Antibody variants against a MafI family immunity protein

The target is a MafI family immunity protein from Bifidobacteriaceae: MDIMKLCYEMAEKLRPYGEPYMSEFSKDFVNSAIRAGEPSVAIDAYLVEAWLHKSAPKELLIEAYNLLEPYECGDIHDDIADDLGVPRKVHSPDE

The starting antibody Fv, numbered sequentially along each chain, is: VH: QVQLVQSGAEVKKPGSSVKVSCKASGGYIYMYAISWVRQAPGQGLEYLGYIHIFNGEPRYNQKFKGRVTITADKSTSTAYMELSSLRSEDTAVYYCARTFFYEKIFSPFEYWGQGTMVTVSS VL: DVVMTQSPLSLPVTLGQPASISCRSSQSLVDSDGVSQLYWFQQRPGQSPRRLIYKASRRASGVPDRFSGSGSGTDFTLKISRVEAEDVGVYYCMQAFDDPLTFGQGTKLEIK

Predicted structure:
Amino acid sequence: MDIMKLCYEMAEKLRPYGEPYMSEFSKDFVNSAIRAGEPSVAIDAYLVEAWLHKSAPKELLIEAYNLLEPYECGDIHDDIADDLGVPRKVHSPDE
Amino acid sequence: QVQLVQSGAEVKKPGSSVKVSCKASGGYIYMYAISWVRQAPGQGLEYLGYIHIFNGEPRYNQKFKGRVTITADKSTSTAYMELSSLRSEDTAVYYCARTFFYEKIFSPFEYWGQGTMVTVSS
Amino acid sequence: DVVMTQSPLSLPVTLGQPASISCRSSQSLVDSDGVSQLYWFQQRPGQSPRRLIYKASRRASGVPDRFSGSGSGTDFTLKISRVEAEDVGVYYCMQAFDDPLTFGQGTKLEIK
């Protein structure tokens, strides 16, 4: 299965769990990113919102987290991984 | 890889202004702000303020009221810090740092730029 | 402003031995979720600061597990279980509970 297709599908699956909590600015930004071919932006935003509001099943959040690349991750994603009981993605800078 | 690349060193006279740039690359930065911190020679760290690159709303440490202007260019993912009415005590290394700020969550200074030396001398 | 006080300000340590740095805030740093908004940074000689610990006790990505943070409220500690040569530098605590963000004075760690 095409990884981009999986990301678009995950973004739409997460939308009802994340979008209702978002500001109009954040909704517009995320929808623009989807239209520009960057569905992982939506996965990221919706994952954070759904986790913060405990709105989605744990298994869905794990699936979403696994679709993020390490460079898309920071402290909040490490906290999410710990809470979900999955390994963190390493994202330290190599300078 | 997340990188914050700052403009080069500056030598300035008292009373002038300096503008330092910070280009962010890597990762999705719409959930992040760029913060500014300075360090005078042999001294500790001092917070200046931040800006969200995508919503353009700066916030300042009140100590610097009226002298600091923080701006952003979202098309280049670049933040700018301008300090006016420079004095000798403004001589410092100026750092930018990436700060997570999304909705109610604030996690400061996750990654740092290389620093920009600003020397103010008469 | 919240005052952050570190001790000691200078910390000579023998390689392989533990090190401990204290940080005290002038007010509680515990937020409404019960989380202490306390952060630790390392600045190696000639380098930019690097975040070691966030939210008092969580290690940032890529930070070795010999670094640990502890404490809550007003009293916090950074520990290095076995000091290595690369640990030389200045360590800063910082609070993000109240505006403006404020740092401790720094603790210079040196190898004896």

All structures and outcomes here are computed predictions, and none has been confirmed by experiment.

What do heavy M31V and E103K do to the starting design, the first reference? They are expected to reduce affinity sharply. Heavy M31 in CDR-H1 rests against target D44, A45 and V48, while heavy E103 in CDR-H3 lies near the like-charged target E49. Lysine might seem a good partner for that acid, but the variant cannot be placed reliably on the target, so contacts cannot explain the loss.

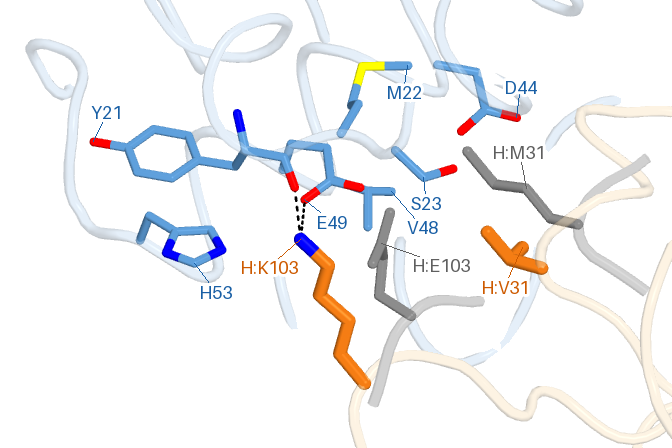
Heavy M31V and E103K near target D44, V48 and E49, with old side chains gray, new ones orange and target residues blue. Each close-up shows one of several predicted models, with close polar atoms joined by dashes; the text follows the consensus of the predictions, so the two can differ.

How does heavy M31G fare alongside light D99Y? Predicted affinity is lower. Glycine gives up all the methionine's contacts, and neighboring heavy Y30 shifts from target F29 and V30 toward M22 and E49. Light 99 in CDR-L3 makes no lasting contact in either form, so the missing methionine is the likelier cause.

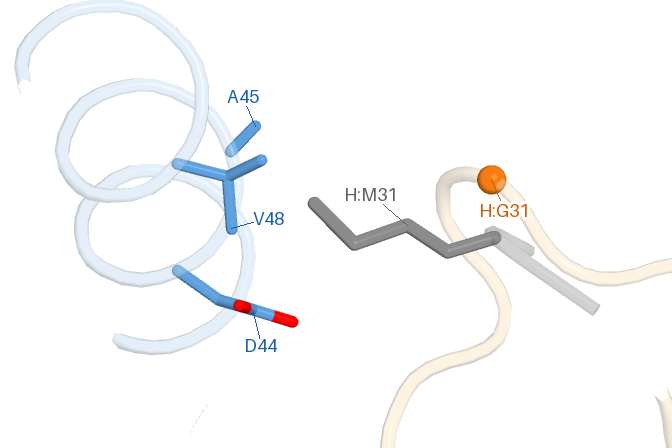
Heavy M31G beside target D44, A45 and V48.

What follows from heavy Y30F with N55F? The design is predicted to bind better and becomes the reference. Heavy Y30 touches target F29, V30, V41 and A45, whereas phenylalanine settles against S26 and F29. In CDR-H2, heavy 55 goes from grazing target F25 to packing against it. Nonpolar rings plausibly suit this aromatic patch, though either mutation could be responsible.

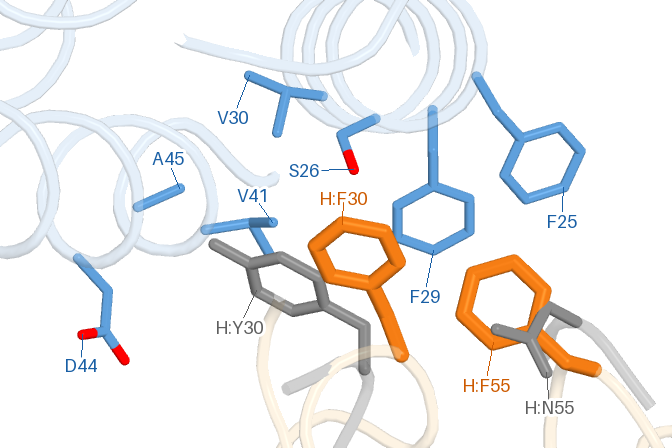
Heavy Y30F and N55F with target F25, S26, F29 and V30.

What if heavy F30Y alone restores the tyrosine? This is predicted to diminish binding. The ring still meets target S26 and F29, and its hydroxyl adds a hydrogen bond to S26. That bond may not repay the cost of taking the hydroxyl out of water.

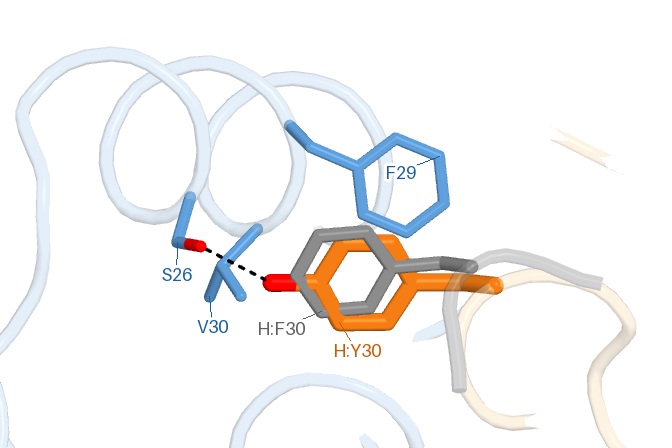
Heavy F30Y beside target S26, F29 and V30.

How do heavy M31R and light S61Q compare with the reference? Predicted affinity is much lower. Arginine forms a salt bridge with target D44 but loses methionine's contact with A45, and heavy F30 leaves target S26. In CDR-L2, glutamine keeps serine's contact with target H91 and adds hydrogen bonds to D78 and the K89 and S92 backbone. These gains do not explain the result, although larger polar groups may be costly to bury here.

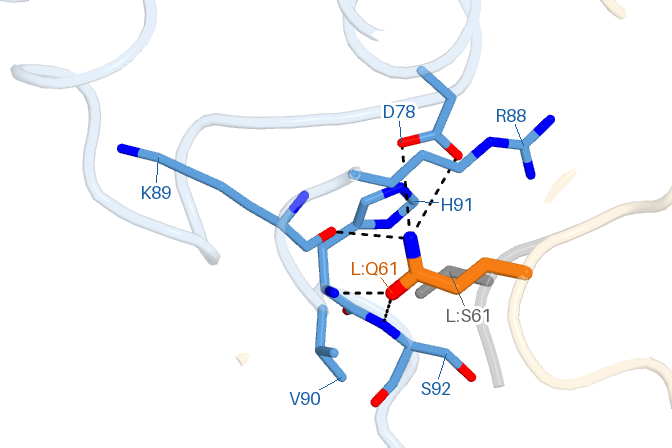
Light S61Q among target D78, K89, V90, H91 and S92.

What is the effect of light Y54N, in the framework? The design is predicted to bind far worse. Tyrosine lies against target D75 and D79 and hydrogen-bonds to D79, while asparagine offers only a bond to D75. Light S61 also loses its bond to the target H91 backbone. The ring's reach and surface probably matter on this acidic patch.

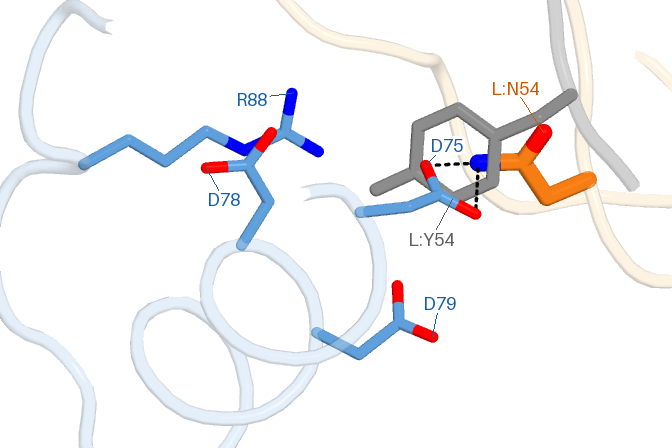
Light Y54N near target D75, D78 and D79.

What happens when heavy F30Y is paired with I105V? The pair is expected to reduce affinity. Heavy 30 keeps target F29 but loses S26, and the shorter valine in CDR-H3 keeps target L52 but no longer reaches I76. Since F30Y is unfavorable alone, valine's share is uncertain.

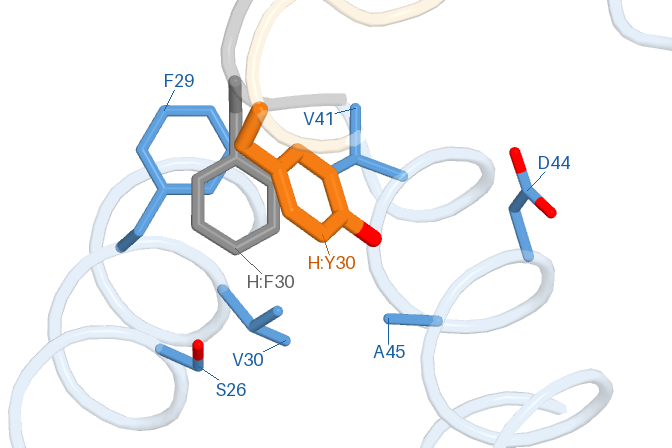
Heavy F30Y with target S26, F29 and V41.

Where do heavy E103S and E110Q leave the design? Its predicted affinity is far lower. Both mutations remove a CDR-H3 charge near a target acid, E49 and D75 respectively. However, heavy 103 trades a hydrogen bond with target S26 for one with E49, heavy 110 loses its bond to the target D75 backbone, and heavy Y111 loses one to target H91. These losses may outweigh any relief from repulsion.

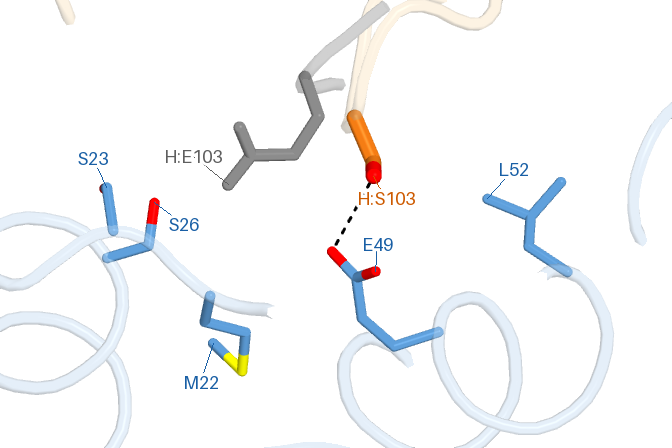
Heavy E103S near target S23, S26 and E49.

What comes of heavy F54Q with F100Q? Predicted affinity is about the same, and the reference stays. Heavy 54 in CDR-H2 keeps target F29 but lets go of F25. At heavy 100 in CDR-H3, glutamine retains target I76, adds G74 and hydrogen-bonds to the D75 and I76 backbone. Gains and losses may cancel, or both positions may be tolerant.

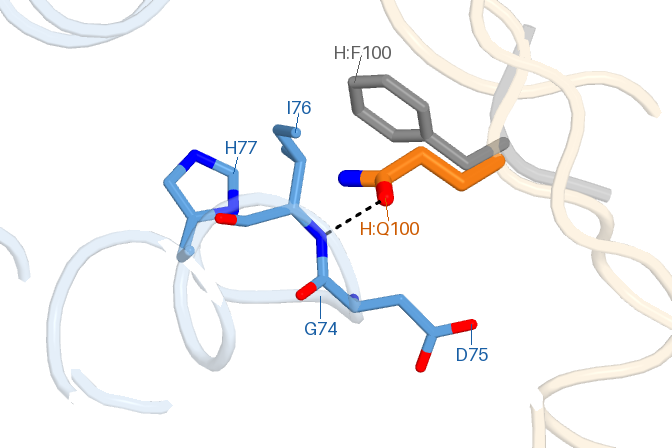
Heavy F100Q beside target G74, D75 and I76.

And what of heavy F54V with E110H? Binding is predicted to be essentially unchanged, so neither is kept. Valine likewise holds target F29 without F25. Histidine gives up glutamate's contacts with target G74 and D75 and hydrogen-bonds to H91, while heavy Y111 loses a bond to that residue. This looks like an even exchange.

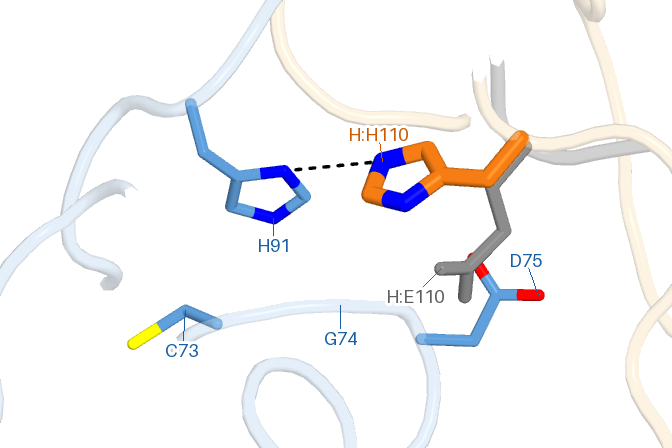
Heavy E110H with target G74, D75 and H91.

How does the design respond to heavy F30M and light R58N? They are predicted to diminish binding greatly. Methionine touches target S26 and F29, as phenylalanine does. In CDR-L2, however, arginine's salt bridges to target D79 and D82 vanish, and asparagine finds no stable partner. Heavy E103 also loses its bond to target S26. The lost charge pairing is the likelier cause, though it is not tested alone.

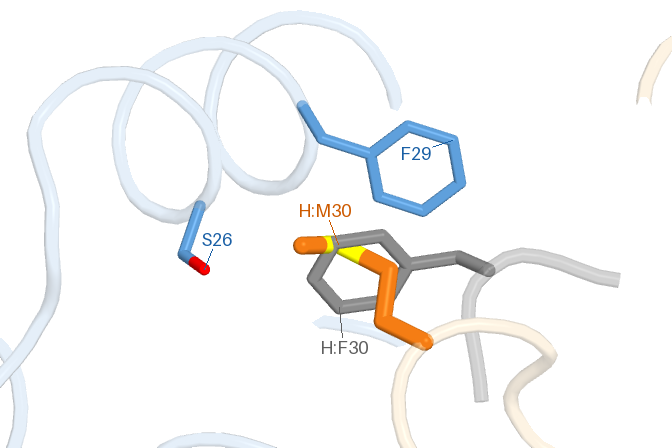
Heavy F30M beside target S26 and F29.

What do heavy Y28H and K104D bring? They are expected to enhance affinity, and this design becomes the reference. In the previous reference, heavy Y28 in CDR-H1 touches only target V41. Histidine keeps that contact and hydrogen-bonds to target S40, D44 and E72, suggesting that a compact polar ring suits this acidic site. Heavy 104 in CDR-H3 has no persistent contact either way, but an indirect contribution remains possible.

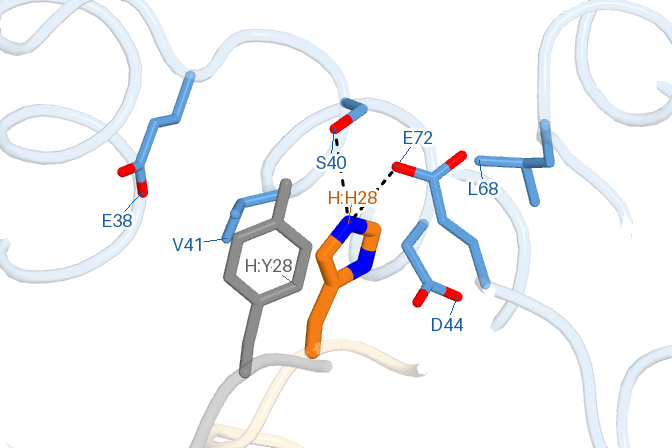
Heavy Y28H among target S40, V41, D44 and E72.

What if heavy F55N now restores the asparagine? The mutation is predicted to boost binding and is carried into the reference. Asparagine still lies against target F25, so a ring appears unnecessary here. Heavy Y102 gains target A45 and heavy E103 gains hydrogen bonds to target S23, while contacts elsewhere with target V48, Y71 and H91 drop away. The benefit may come from this wider adjustment.

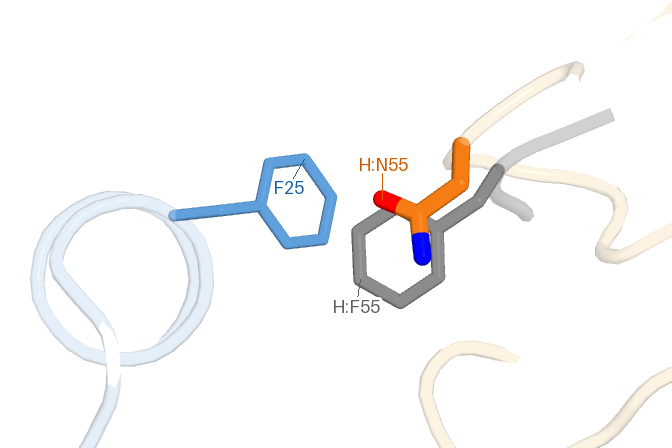
Heavy F55N next to target F25.

How does heavy F30Y fare in this setting, together with light D98E? The design is predicted to bind worse. Heavy F30 now touches target F25, S26, F29, V30 and V41, whereas tyrosine bonds to S26 and loses both valines. Light 98 in CDR-L3 makes no consistent contact before or after, which again points to the hydroxyl.

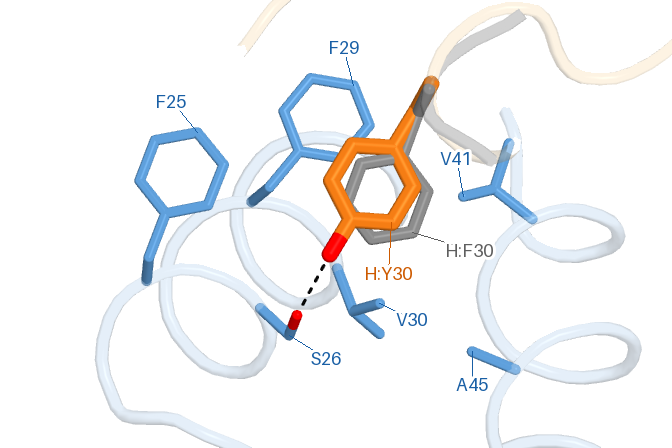
Heavy F30Y among target F25, S26, F29, V30 and V41.

What results from heavy H28P with F30Y? Predicted affinity is much lower. Proline touches target Y71 and E72 but cannot make histidine's hydrogen bonds. Tyrosine keeps target F29 and V41 and gains A33, but leaves F25, S26 and V30. The drop exceeds that of the other F30Y designs, suggesting that replacing the histidine adds its own cost.

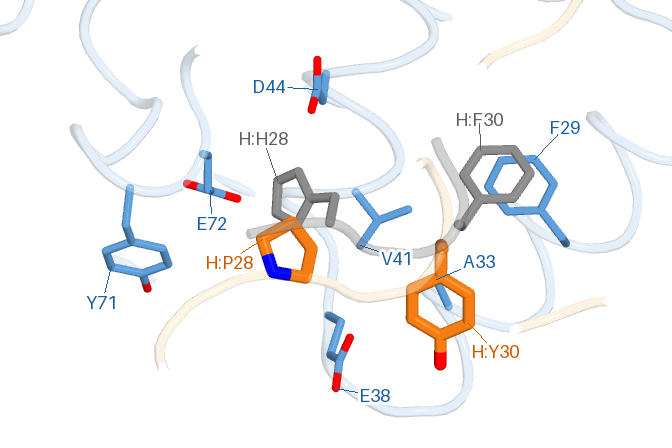
Heavy H28P and F30Y with target F29, V41, D44, Y71 and E72.

The best design overall carries heavy Y28H, Y30F and K104D and is predicted to bind far better than the start, with a confidently modelled interface: VH: QVQLVQSGAEVKKPGSSVKVSCKASGGHIFMYAISWVRQAPGQGLEYLGYIHIFNGEPRYNQKFKGRVTITADKSTSTAYMELSSLRSEDTAVYYCARTFFYEDIFSPFEYWGQGTMVTVSS VL: DVVMTQSPLSLPVTLGQPASISCRSSQSLVDSDGVSQLYWFQQRPGQSPRRLIYKASRRASGVPDRFSGSGSGTDFTLKISRVEAEDVGVYYCMQAFDDPLTFGQGTKLEIK

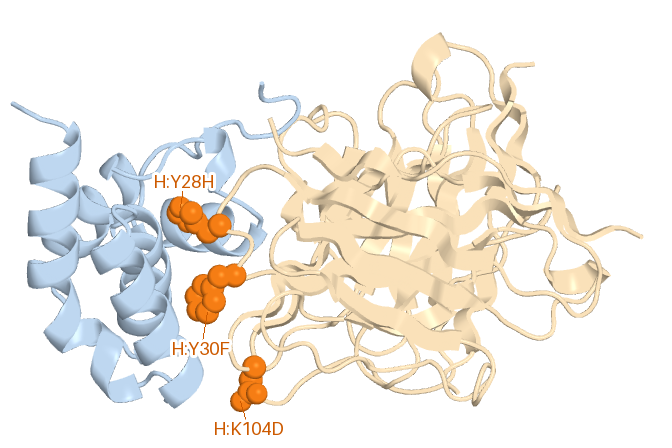
The final complex, with the target pale blue, the binder pale orange and side chains that differ from the start as orange spheres.

Against this target, the predictions favor a compact hydrogen-bonding ring at heavy 28, where histidine meets target S40, D44 and E72, and phenylalanine at heavy 30 for the nonpolar patch around target F29. They favor tyrosine at light 54 and appear to favor arginine at light 58, which join light R51 and K55 in covering target D75 and D79. Asparagine is preferred to phenylalanine at heavy 55, while heavy 54 and 100 seem more tolerant.

On the evidence of paired mutations, the predictions also favor keeping methionine at heavy 31 and hydrogen-bonding side chains at heavy 103 and 110, where glutamates serve despite nearby target acids. They disfavor tyrosine at heavy 30, asparagine at light 54 and probably proline at heavy 28, and they caution against assuming that extra hydrogen bonds or fewer like charges will improve a design.